# Shaping a minibinder against a dinitrogenase cofactor biosynthesis protein

A histidine projects from one of the target's helices, offering a ring that can both pack against nonpolar side chains and form hydrogen bonds. It belongs to a dinitrogenase iron-molybdenum cofactor biosynthesis domain-containing protein from Sulfurospirillum.

The target sequence, possibly a single domain of that protein: MIAVPVKTEKGDVIAPLFGKANYFSLIDAQGHIATRECSVQGGMNVVPWLQNLGVKTVLLNHVGEKPFHALLGAGIDIYYVGKERIMLKEALDQLHKGTLEKVTVMNYMKLLGDDGDHHDSGGCGCGH

The starting design, a 93-residue helical minibinder: NEKKIARRAKRIIKLVERVIKDIKRLIKENKDDKKVVKKLKGLLRMLQNFLMLFKAWIKQKNVINMRHTAKQMLLVIGEFREFKKKIKAAKAQ

The two are predicted to dock like this:
């Protein structure tokens, strides 16, 4: 089962931060999509909740350091959908085409790490 | 078997703590090479975070996630050992 954090219960736009998402779209092996509100509080509780639903894969825009470790530490694979706003169906298409980058211990710091001044001025405070 | 799982967990913690000490030592030895220090600090922080998570799984008796987290720690250790070889090779030249 694939889980994707989404902005709203409609499940059309991927939420920018995994740890802040209130909704997850769940995609089964047949491609059926069901969007659910996350029933637990806090990013560290979300990962066991996903694991108990049988989630093996997450697609995400950004994930904080603690949830990153929790996902991999729970045996859940992470795929990065890029920095830009993206629709759920486009992200799923990219996954099936094999064009999404898998996030691992080897590339997390490069893809999603915040090691000081690597973020350009658009994201932190400058954007809003 | 609770006792067997606990012994294996203790052995993994000792291994990871030994590697953490080695990373810290190499950071000090290579303090003038900013690229090396940046890489070693990234590996150190990642291993420390997984170790904290592993200890949390032990407290919860979550054997499945102990296994998953241990696998991740071993991958980080492997990456460190490969990078350590590169440091040694560069010094030999």

The binder's second helix lies against that histidine, target His69, while its third runs past target Leu72 to Gly75 and reaches Val105 and Met106. All structures and shifts in binding here come from computation, not experiment. Each step alters the working design, meaning the best binder so far, and is compared with it.

## 1. Positions 45, 65 and 79

Changing arginine 45 to proline, asparagine 65 to isoleucine and glutamate 79 to arginine is predicted to weaken binding greatly. Originally, binder Arg45 forms a salt bridge with target Glu65, binder Asn65 hydrogen-bonds to target Gln51, and binder Glu79 touches target Met106. The variant cannot be placed reliably. Proline may disturb the second helix, and isoleucine cannot supply the hydrogen bond, but neither is tested alone.

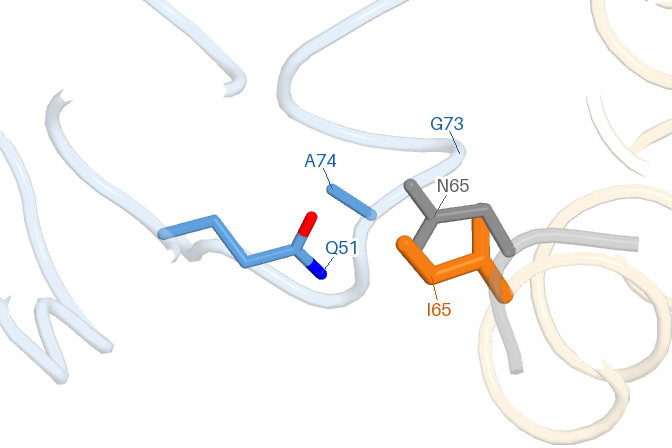
Asparagine 65 to isoleucine, with the old side chain gray, the new one orange, and target Gln51, Gly73 and Ala74 blue. Each close-up shows one of several predicted models, with close polar atoms joined by dashes; the discussion ignores those that don't recur across predictions.

## 2. Positions 46, 50 and 76

With methionine 46 to threonine, phenylalanine 50 to tyrosine and valine 76 to methionine, the design is expected to be a far weaker binder. All three original side chains meet target Val105, and the first two also meet His69. No dependable arrangement emerges for the variant, perhaps because this largely nonpolar cluster is reshaped so extensively.

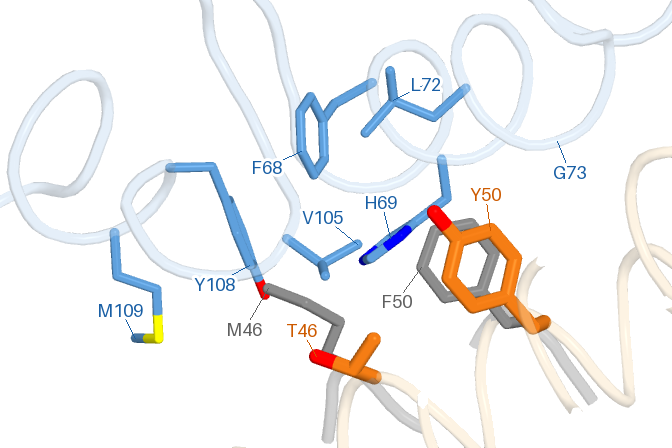
Phenylalanine 50 to tyrosine and methionine 46 to threonine, near target His69, Leu72, Val105 and Tyr108.

## 3. Position 72

Glutamine 72 to leucine is computed to be strongly unfavorable. Either side chain rests on target Leu72 from the third helix, and the variant even brings binder Leu53 and Trp57 against target Met44. The contacts do not explain the loss, and the starting design stays.

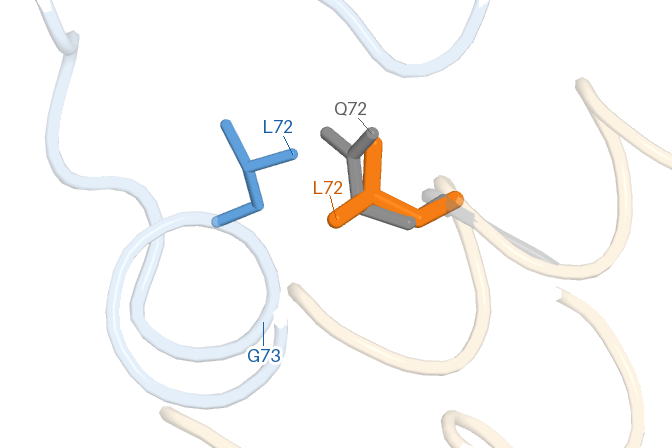
Glutamine 72 to leucine beside target Leu72 and Gly73, with the old binder overlaid on the new pose.

## 4. Position 79

Glutamate 79 to methionine is predicted to strengthen binding, and it enters the working design. On the third helix, glutamate touches only target Met106, whereas methionine reaches Val105 too. Binder Lys39 and Leu43 also meet target Met109, and binder Met46 meets target Phe68. A flexible, uncharged side chain probably suits this greasy patch better than a carboxylate does.

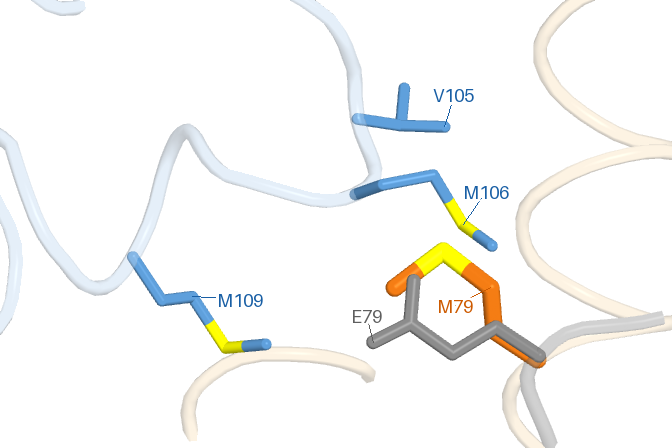
Glutamate 79 to methionine, with target Val105, Met106 and Met109.

## 5. Position 46

After changing methionine 46 to phenylalanine, the design is predicted to bind more weakly. The ring keeps methionine's contacts with target Phe68, Val105, Tyr108 and Met109, and adds His69. However, binder Asn49 loses its hydrogen bond to target Glu65, and binder Lys39 and Leu43 leave target Met109. The rigid ring may nudge the second helix out of place, and methionine is kept.

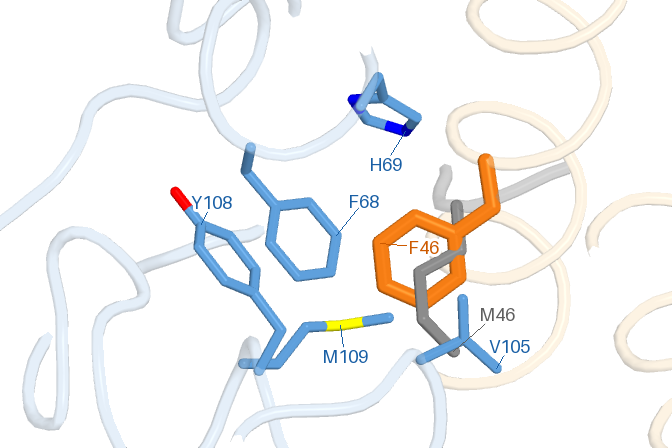
Methionine 46 to phenylalanine among target Phe68, His69, Val105, Tyr108 and Met109.

## 6. Positions 7, 42 and 57

A variant combining arginine 7 to lysine, glycine 42 to methionine and tryptophan 57 to tyrosine is predicted to bind more tightly, and all three changes are carried forward. Binder Met42 settles against target Met109, which glycine only grazes, although binder Lys39 and Leu43 lose that contact. Binder Trp57 lies on target Met44 and Pro48, while its replacement merely brushes target Ala70 and Gly73. Position 7, on the first helix, has no lasting contact either way. The new methionine packing is a plausible cause, but this step does not isolate it.

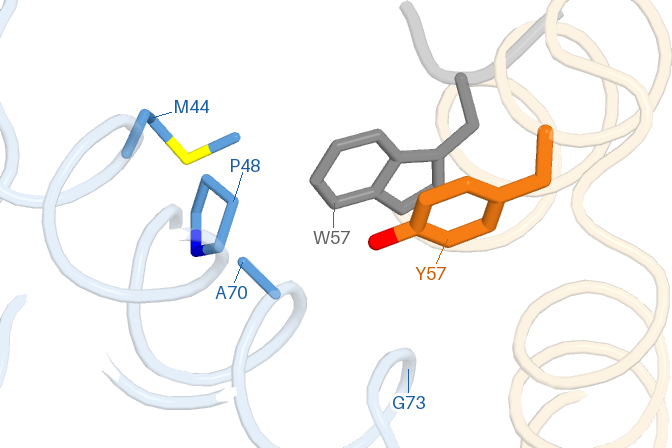
Tryptophan 57 to tyrosine, with target Met44, Pro48, Ala70 and Gly73.

## 7. Positions 46, 49 and 57

Together, methionine 46 to isoleucine, asparagine 49 to arginine and tyrosine 57 to serine are computed to be unfavorable. Binder Arg49 reaches target Lys66 and hydrogen-bonds to His69, but position 46 trades target Tyr108 for His69, and serine has no steady partner. Binder Met42 also leaves target Met109, and binder Thr69 loses its hydrogen bond to the backbone of target Gly73. These losses may outweigh the new bond.

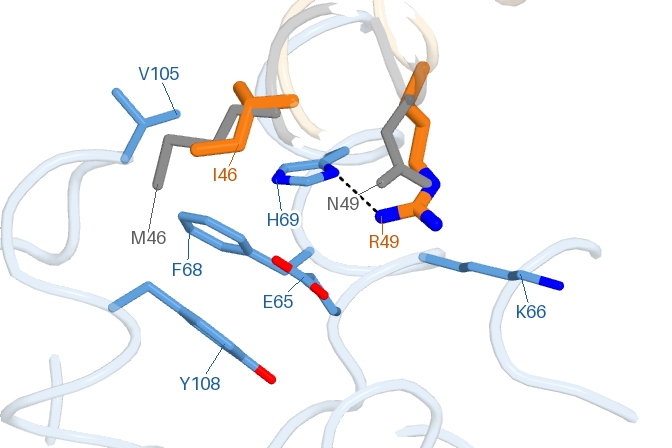
Methionine 46 to isoleucine and asparagine 49 to arginine, near target Glu65, Lys66, His69 and Tyr108.

## 8. Positions 42, 50 and 53

Changing methionine 42 to tyrosine, phenylalanine 50 to methionine and leucine 53 to tyrosine gives a design predicted to bind far worse. Binder Tyr42 gains a hydrogen bond to the backbone of target Val105. Yet binder Met50 misses target Leu72 and Val105, both covered by phenylalanine, and position 53 exchanges target Ala70 for Met44. Poorer packing around target His69 may be responsible.

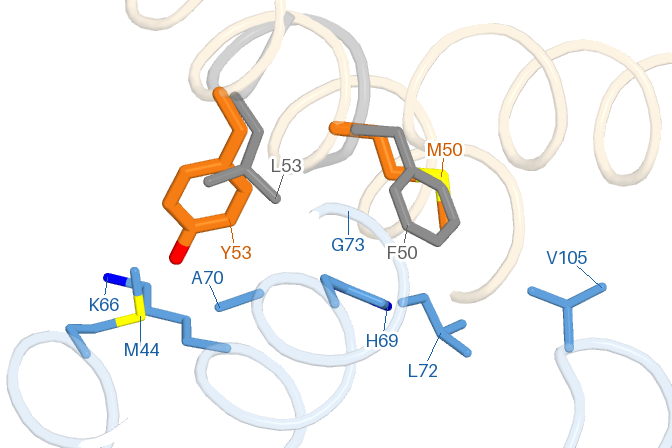
Leucine 53 to tyrosine and phenylalanine 50 to methionine, with target Met44, His69, Ala70, Leu72 and Val105.

## 9. Positions 45, 53 and 68

Arginine 45 to asparagine, leucine 53 to glutamine and histidine 68 to valine are jointly predicted to weaken binding sharply. The original residues supply, respectively, the salt bridge to target Glu65, packing on target His69 and Ala70, and cover for target Gly73 to Gly75. Without a trustworthy model of the new complex, the cost cannot be divided among them.

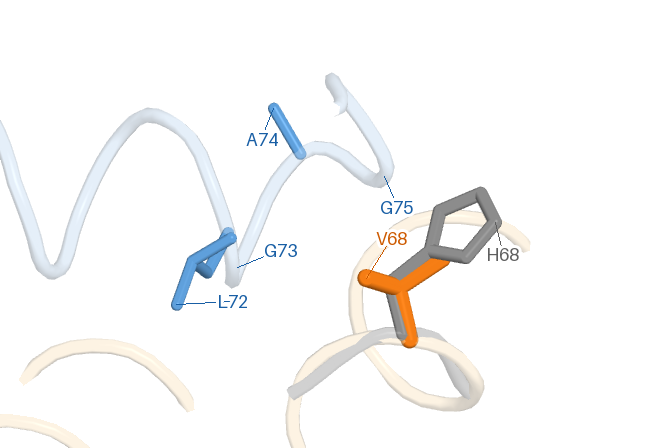
Histidine 68 to valine near target Leu72 to Gly75, with the variant overlaid on the earlier design's pose.

## 10. Positions 46, 57 and 79

With methionine 46 to serine, tyrosine 57 to lysine and methionine 79 to leucine, the design is predicted to bind about as well, so the working design stands. Binder Ser46 gives up target Tyr108 but hydrogen-bonds to His69. Binder Leu79 keeps only target Met106, which binder Lys39 and Met42 now also touch, and the new lysine finds no stable partner. Gains and losses may cancel.

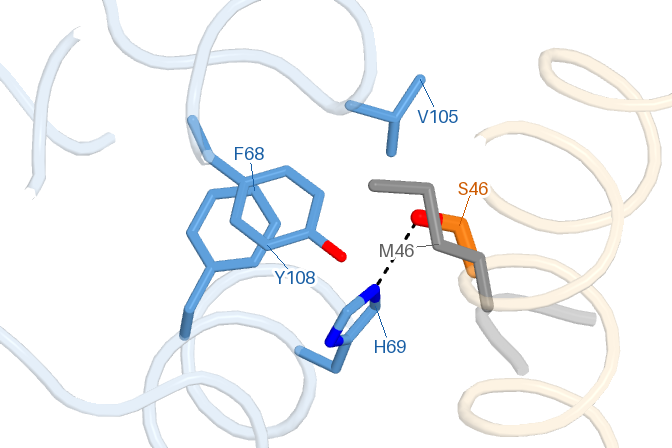
Methionine 46 to serine beside target Phe68, His69, Val105 and Tyr108.

## 11. Positions 46, 65 and 68

The combination of methionine 46 to isoleucine, asparagine 65 to leucine and histidine 68 to tyrosine is computed to be highly unfavorable. Its placement on the target is uncertain. As in step 1, a nonpolar side chain replaces binder Asn65, so losing the hydrogen bond to target Gln51 is a reasonable, unproven explanation.

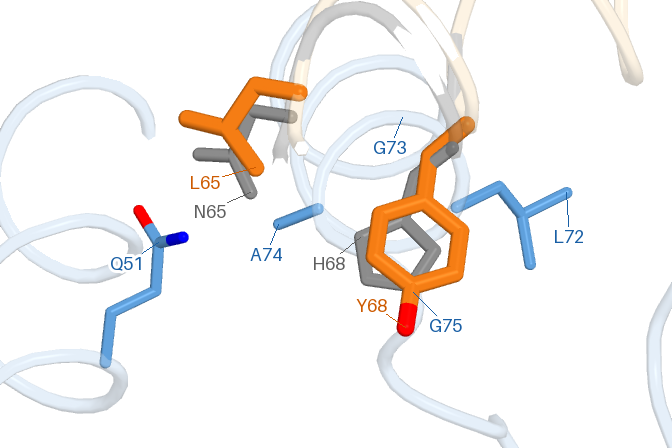
Histidine 68 to tyrosine and asparagine 65 to leucine, with target Gln51 and Leu72 to Gly75.

## 12. Positions 49, 72 and 75

A much weaker binder is expected from asparagine 49 to arginine, glutamine 72 to phenylalanine and leucine 75 to tryptophan. The original residues respectively touch target His69, lean on target Leu72 and skim target Val105. Every replacement is larger, which suggests crowding, though there is no reliable bound structure to confirm it.

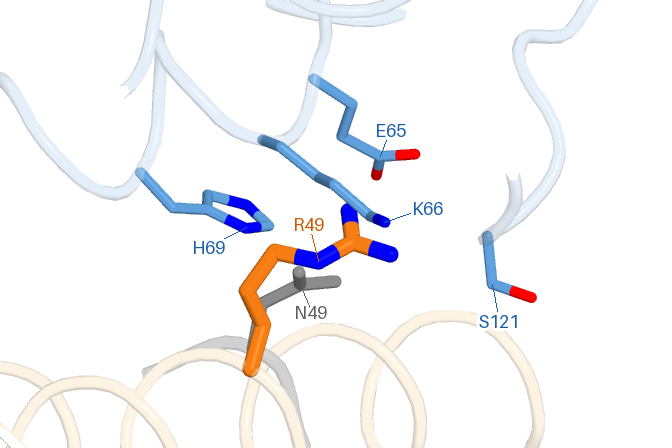
Asparagine 49 to arginine near target Glu65, Lys66 and His69.

## 13. Position 42

Methionine 42 to valine is predicted to leave binding essentially unchanged and is not adopted. Both side chains rest against target Met109, so a smaller nonpolar group appears sufficient here.

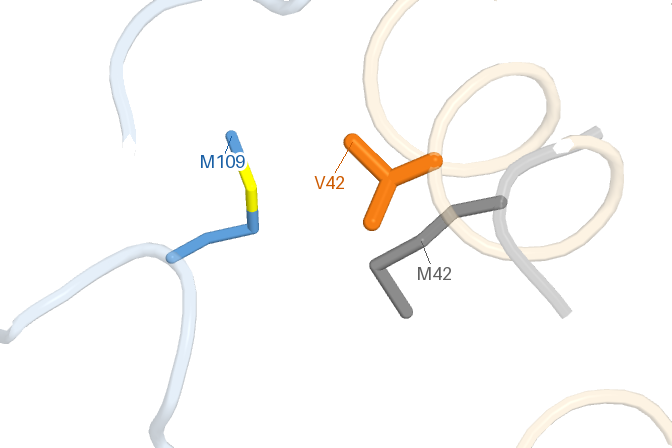
Methionine 42 to valine beside target Met109.

## 14. Positions 42, 53 and 57

Changing methionine 42 to leucine, leucine 53 to histidine and tyrosine 57 to arginine is predicted to weaken binding greatly. Binder Leu42 retains target Met109, and binder His53 retains target His69 and Ala70 while adding Met44. Arginine loses only tyrosine's glancing contacts. The contacts offer little explanation, though histidine may be a poor match for the space leucine fills.

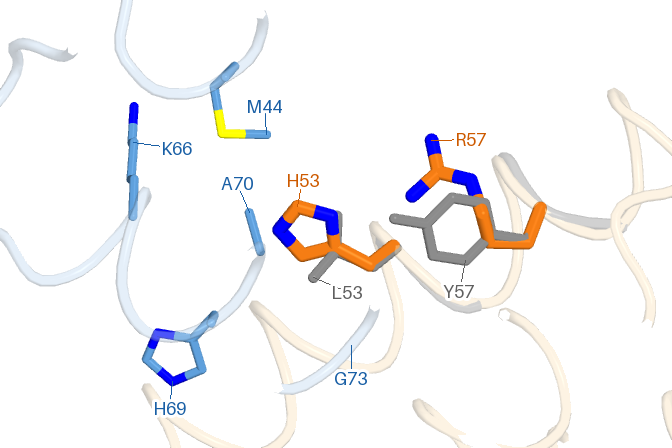
Leucine 53 to histidine and tyrosine 57 to arginine, near target Met44, His69, Ala70 and Gly73.

## 15. Positions 42, 50 and 53

The design carrying methionine 42 to isoleucine, phenylalanine 50 to tyrosine and leucine 53 to asparagine is predicted to bind far more weakly. Isoleucine still meets target Met109. Binder Tyr50 hydrogen-bonds to target His69 but loses Leu72, and binder Asn53 leaves target His69 and scarcely reaches Ala70. The added polar bond apparently cannot repay the lost packing.

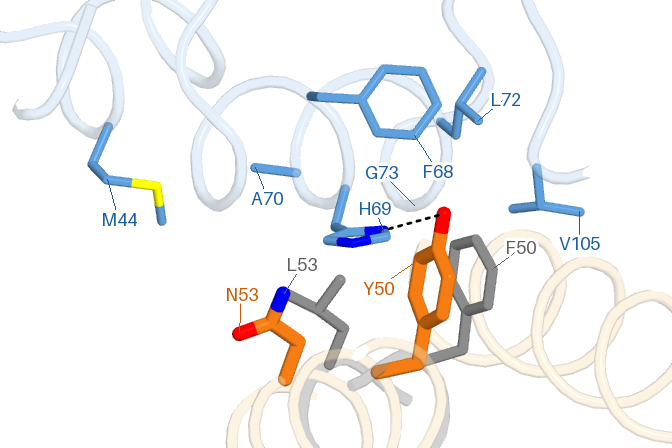
Phenylalanine 50 to tyrosine and leucine 53 to asparagine, with target His69, Ala70, Leu72 and Val105.

## 16. Positions 53, 57 and 72

Leucine 53 to valine, tyrosine 57 to phenylalanine and glutamine 72 to leucine are computed to be very unfavorable together. Valine keeps leucine's partners, phenylalanine settles on target Gly73, and position 72 still meets target Leu72. However, binder Val76 and Met79 both lose target Val105. The change at position 72, costly alone in step 3, may contribute again.

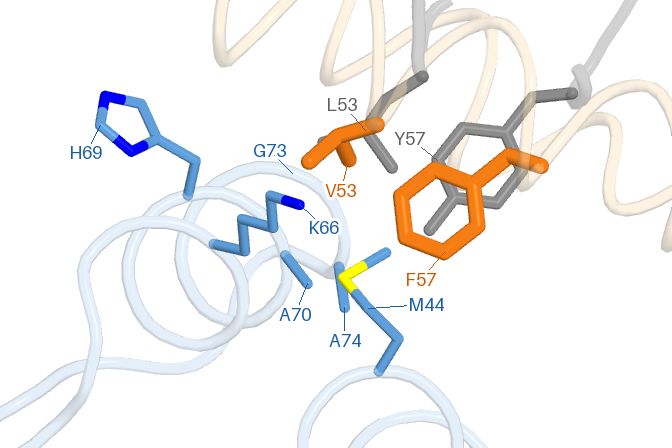
Leucine 53 to valine and tyrosine 57 to phenylalanine, near target Met44, His69, Ala70 and Gly73.

## 17. Positions 42, 53 and 79

With methionine 42 to isoleucine, leucine 53 to tyrosine and methionine 79 to arginine, the design is expected to be a far weaker binder. The first two positions keep their partners, and tyrosine adds target Met44. Binder Arg79 hydrogen-bonds to the backbone of target Met106 but loses Val105. Either charge beside that nonpolar patch or a misfitting ring at position 53 could be at fault.

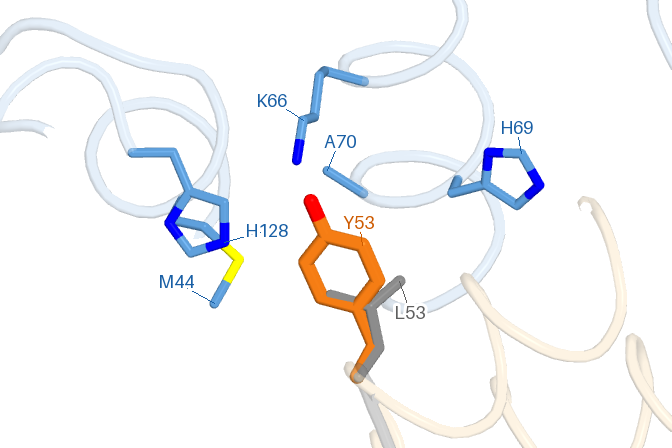
Leucine 53 to tyrosine near target Met44, Lys66, His69 and Ala70, with the old binder overlaid on the new pose.

## 18. Position 68

Histidine 68 to tyrosine is computed to be roughly neutral, and histidine stays. Either ring lies across target Gly73, Ala74 and Gly75, whose minimal side chains probably leave room for a flat partner. This suggests that the loss in step 11 involves the other changes made there.

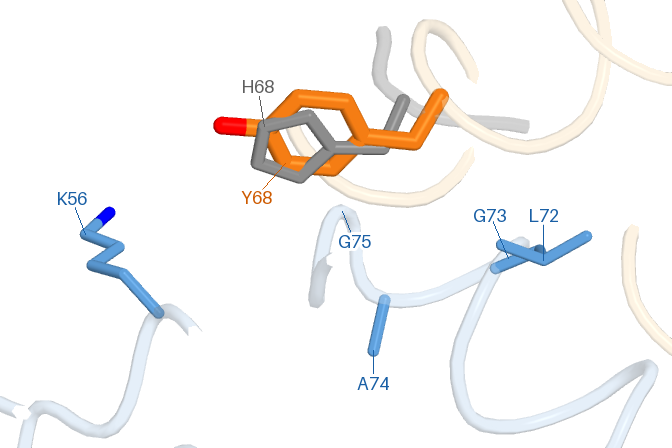
Histidine 68 to tyrosine, with target Gly73, Ala74 and Gly75.

## 19. Position 50

Phenylalanine 50 to arginine is predicted to weaken binding severely. The phenyl ring spans target His69, Leu72 and Val105, whereas the variant finds no convincing bound position. Burying a charge in this mostly nonpolar space is probably costly.

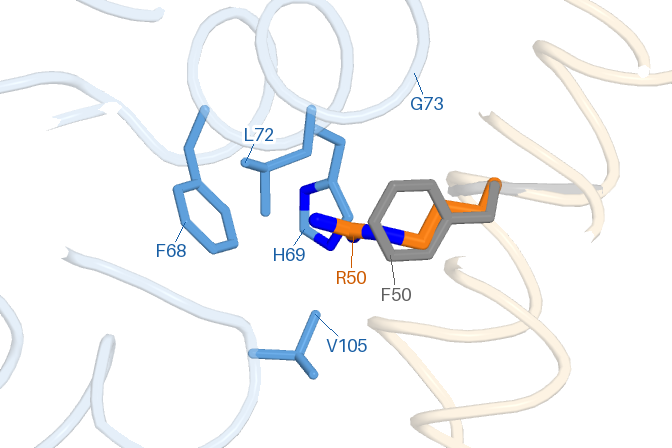
Phenylalanine 50 to arginine near target His69, Leu72 and Val105, with the variant overlaid on the earlier design's pose.

## The resulting design

The best design overall comes from step 6 and is predicted to bind far better than the start, with a confidently modelled interface. It carries arginine 7 to lysine, glycine 42 to methionine, tryptophan 57 to tyrosine and glutamate 79 to methionine.

Its sequence: NEKKIAKRAKRIIKLVERVIKDIKRLIKENKDDKKVVKKLKMLLRMLQNFLMLFKAYIKQKNVINMRHTAKQMLLVIGMFREFKKKIKAAKAQ

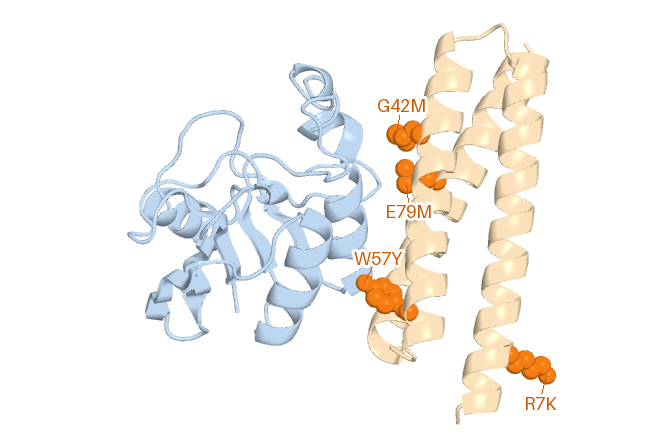
The whole final complex, with the target pale blue, the binder pale orange and side chains that differ from the start as orange spheres.

## What this target wants

The predictions favor a nonpolar center, with binder Phe50 against target His69, Leu72 and Val105, and binder Leu53 against target His69 and Ala70. Every variant replacing either fares much worse, although position 53 is never changed alone. They also favor uncharged, greasy side chains facing target Met106 and Met109: methionine or perhaps leucine at binder position 79, and methionine or valine at 42.

Around that center, the favored design keeps binder Arg45 paired with target Glu65, binder Asn65 bonded to target Gln51, and binder Thr69 bonded to the backbone of target Gly73. On the binder, position 68 accepts a histidine or tyrosine ring, position 72 prefers glutamine to leucine, and position 46 suits methionine, with serine tolerated in one combination.

The predictions argue against charge at binder positions 50 and 79, a phenyl ring at 46, and giving up central packing for an extra hydrogen bond.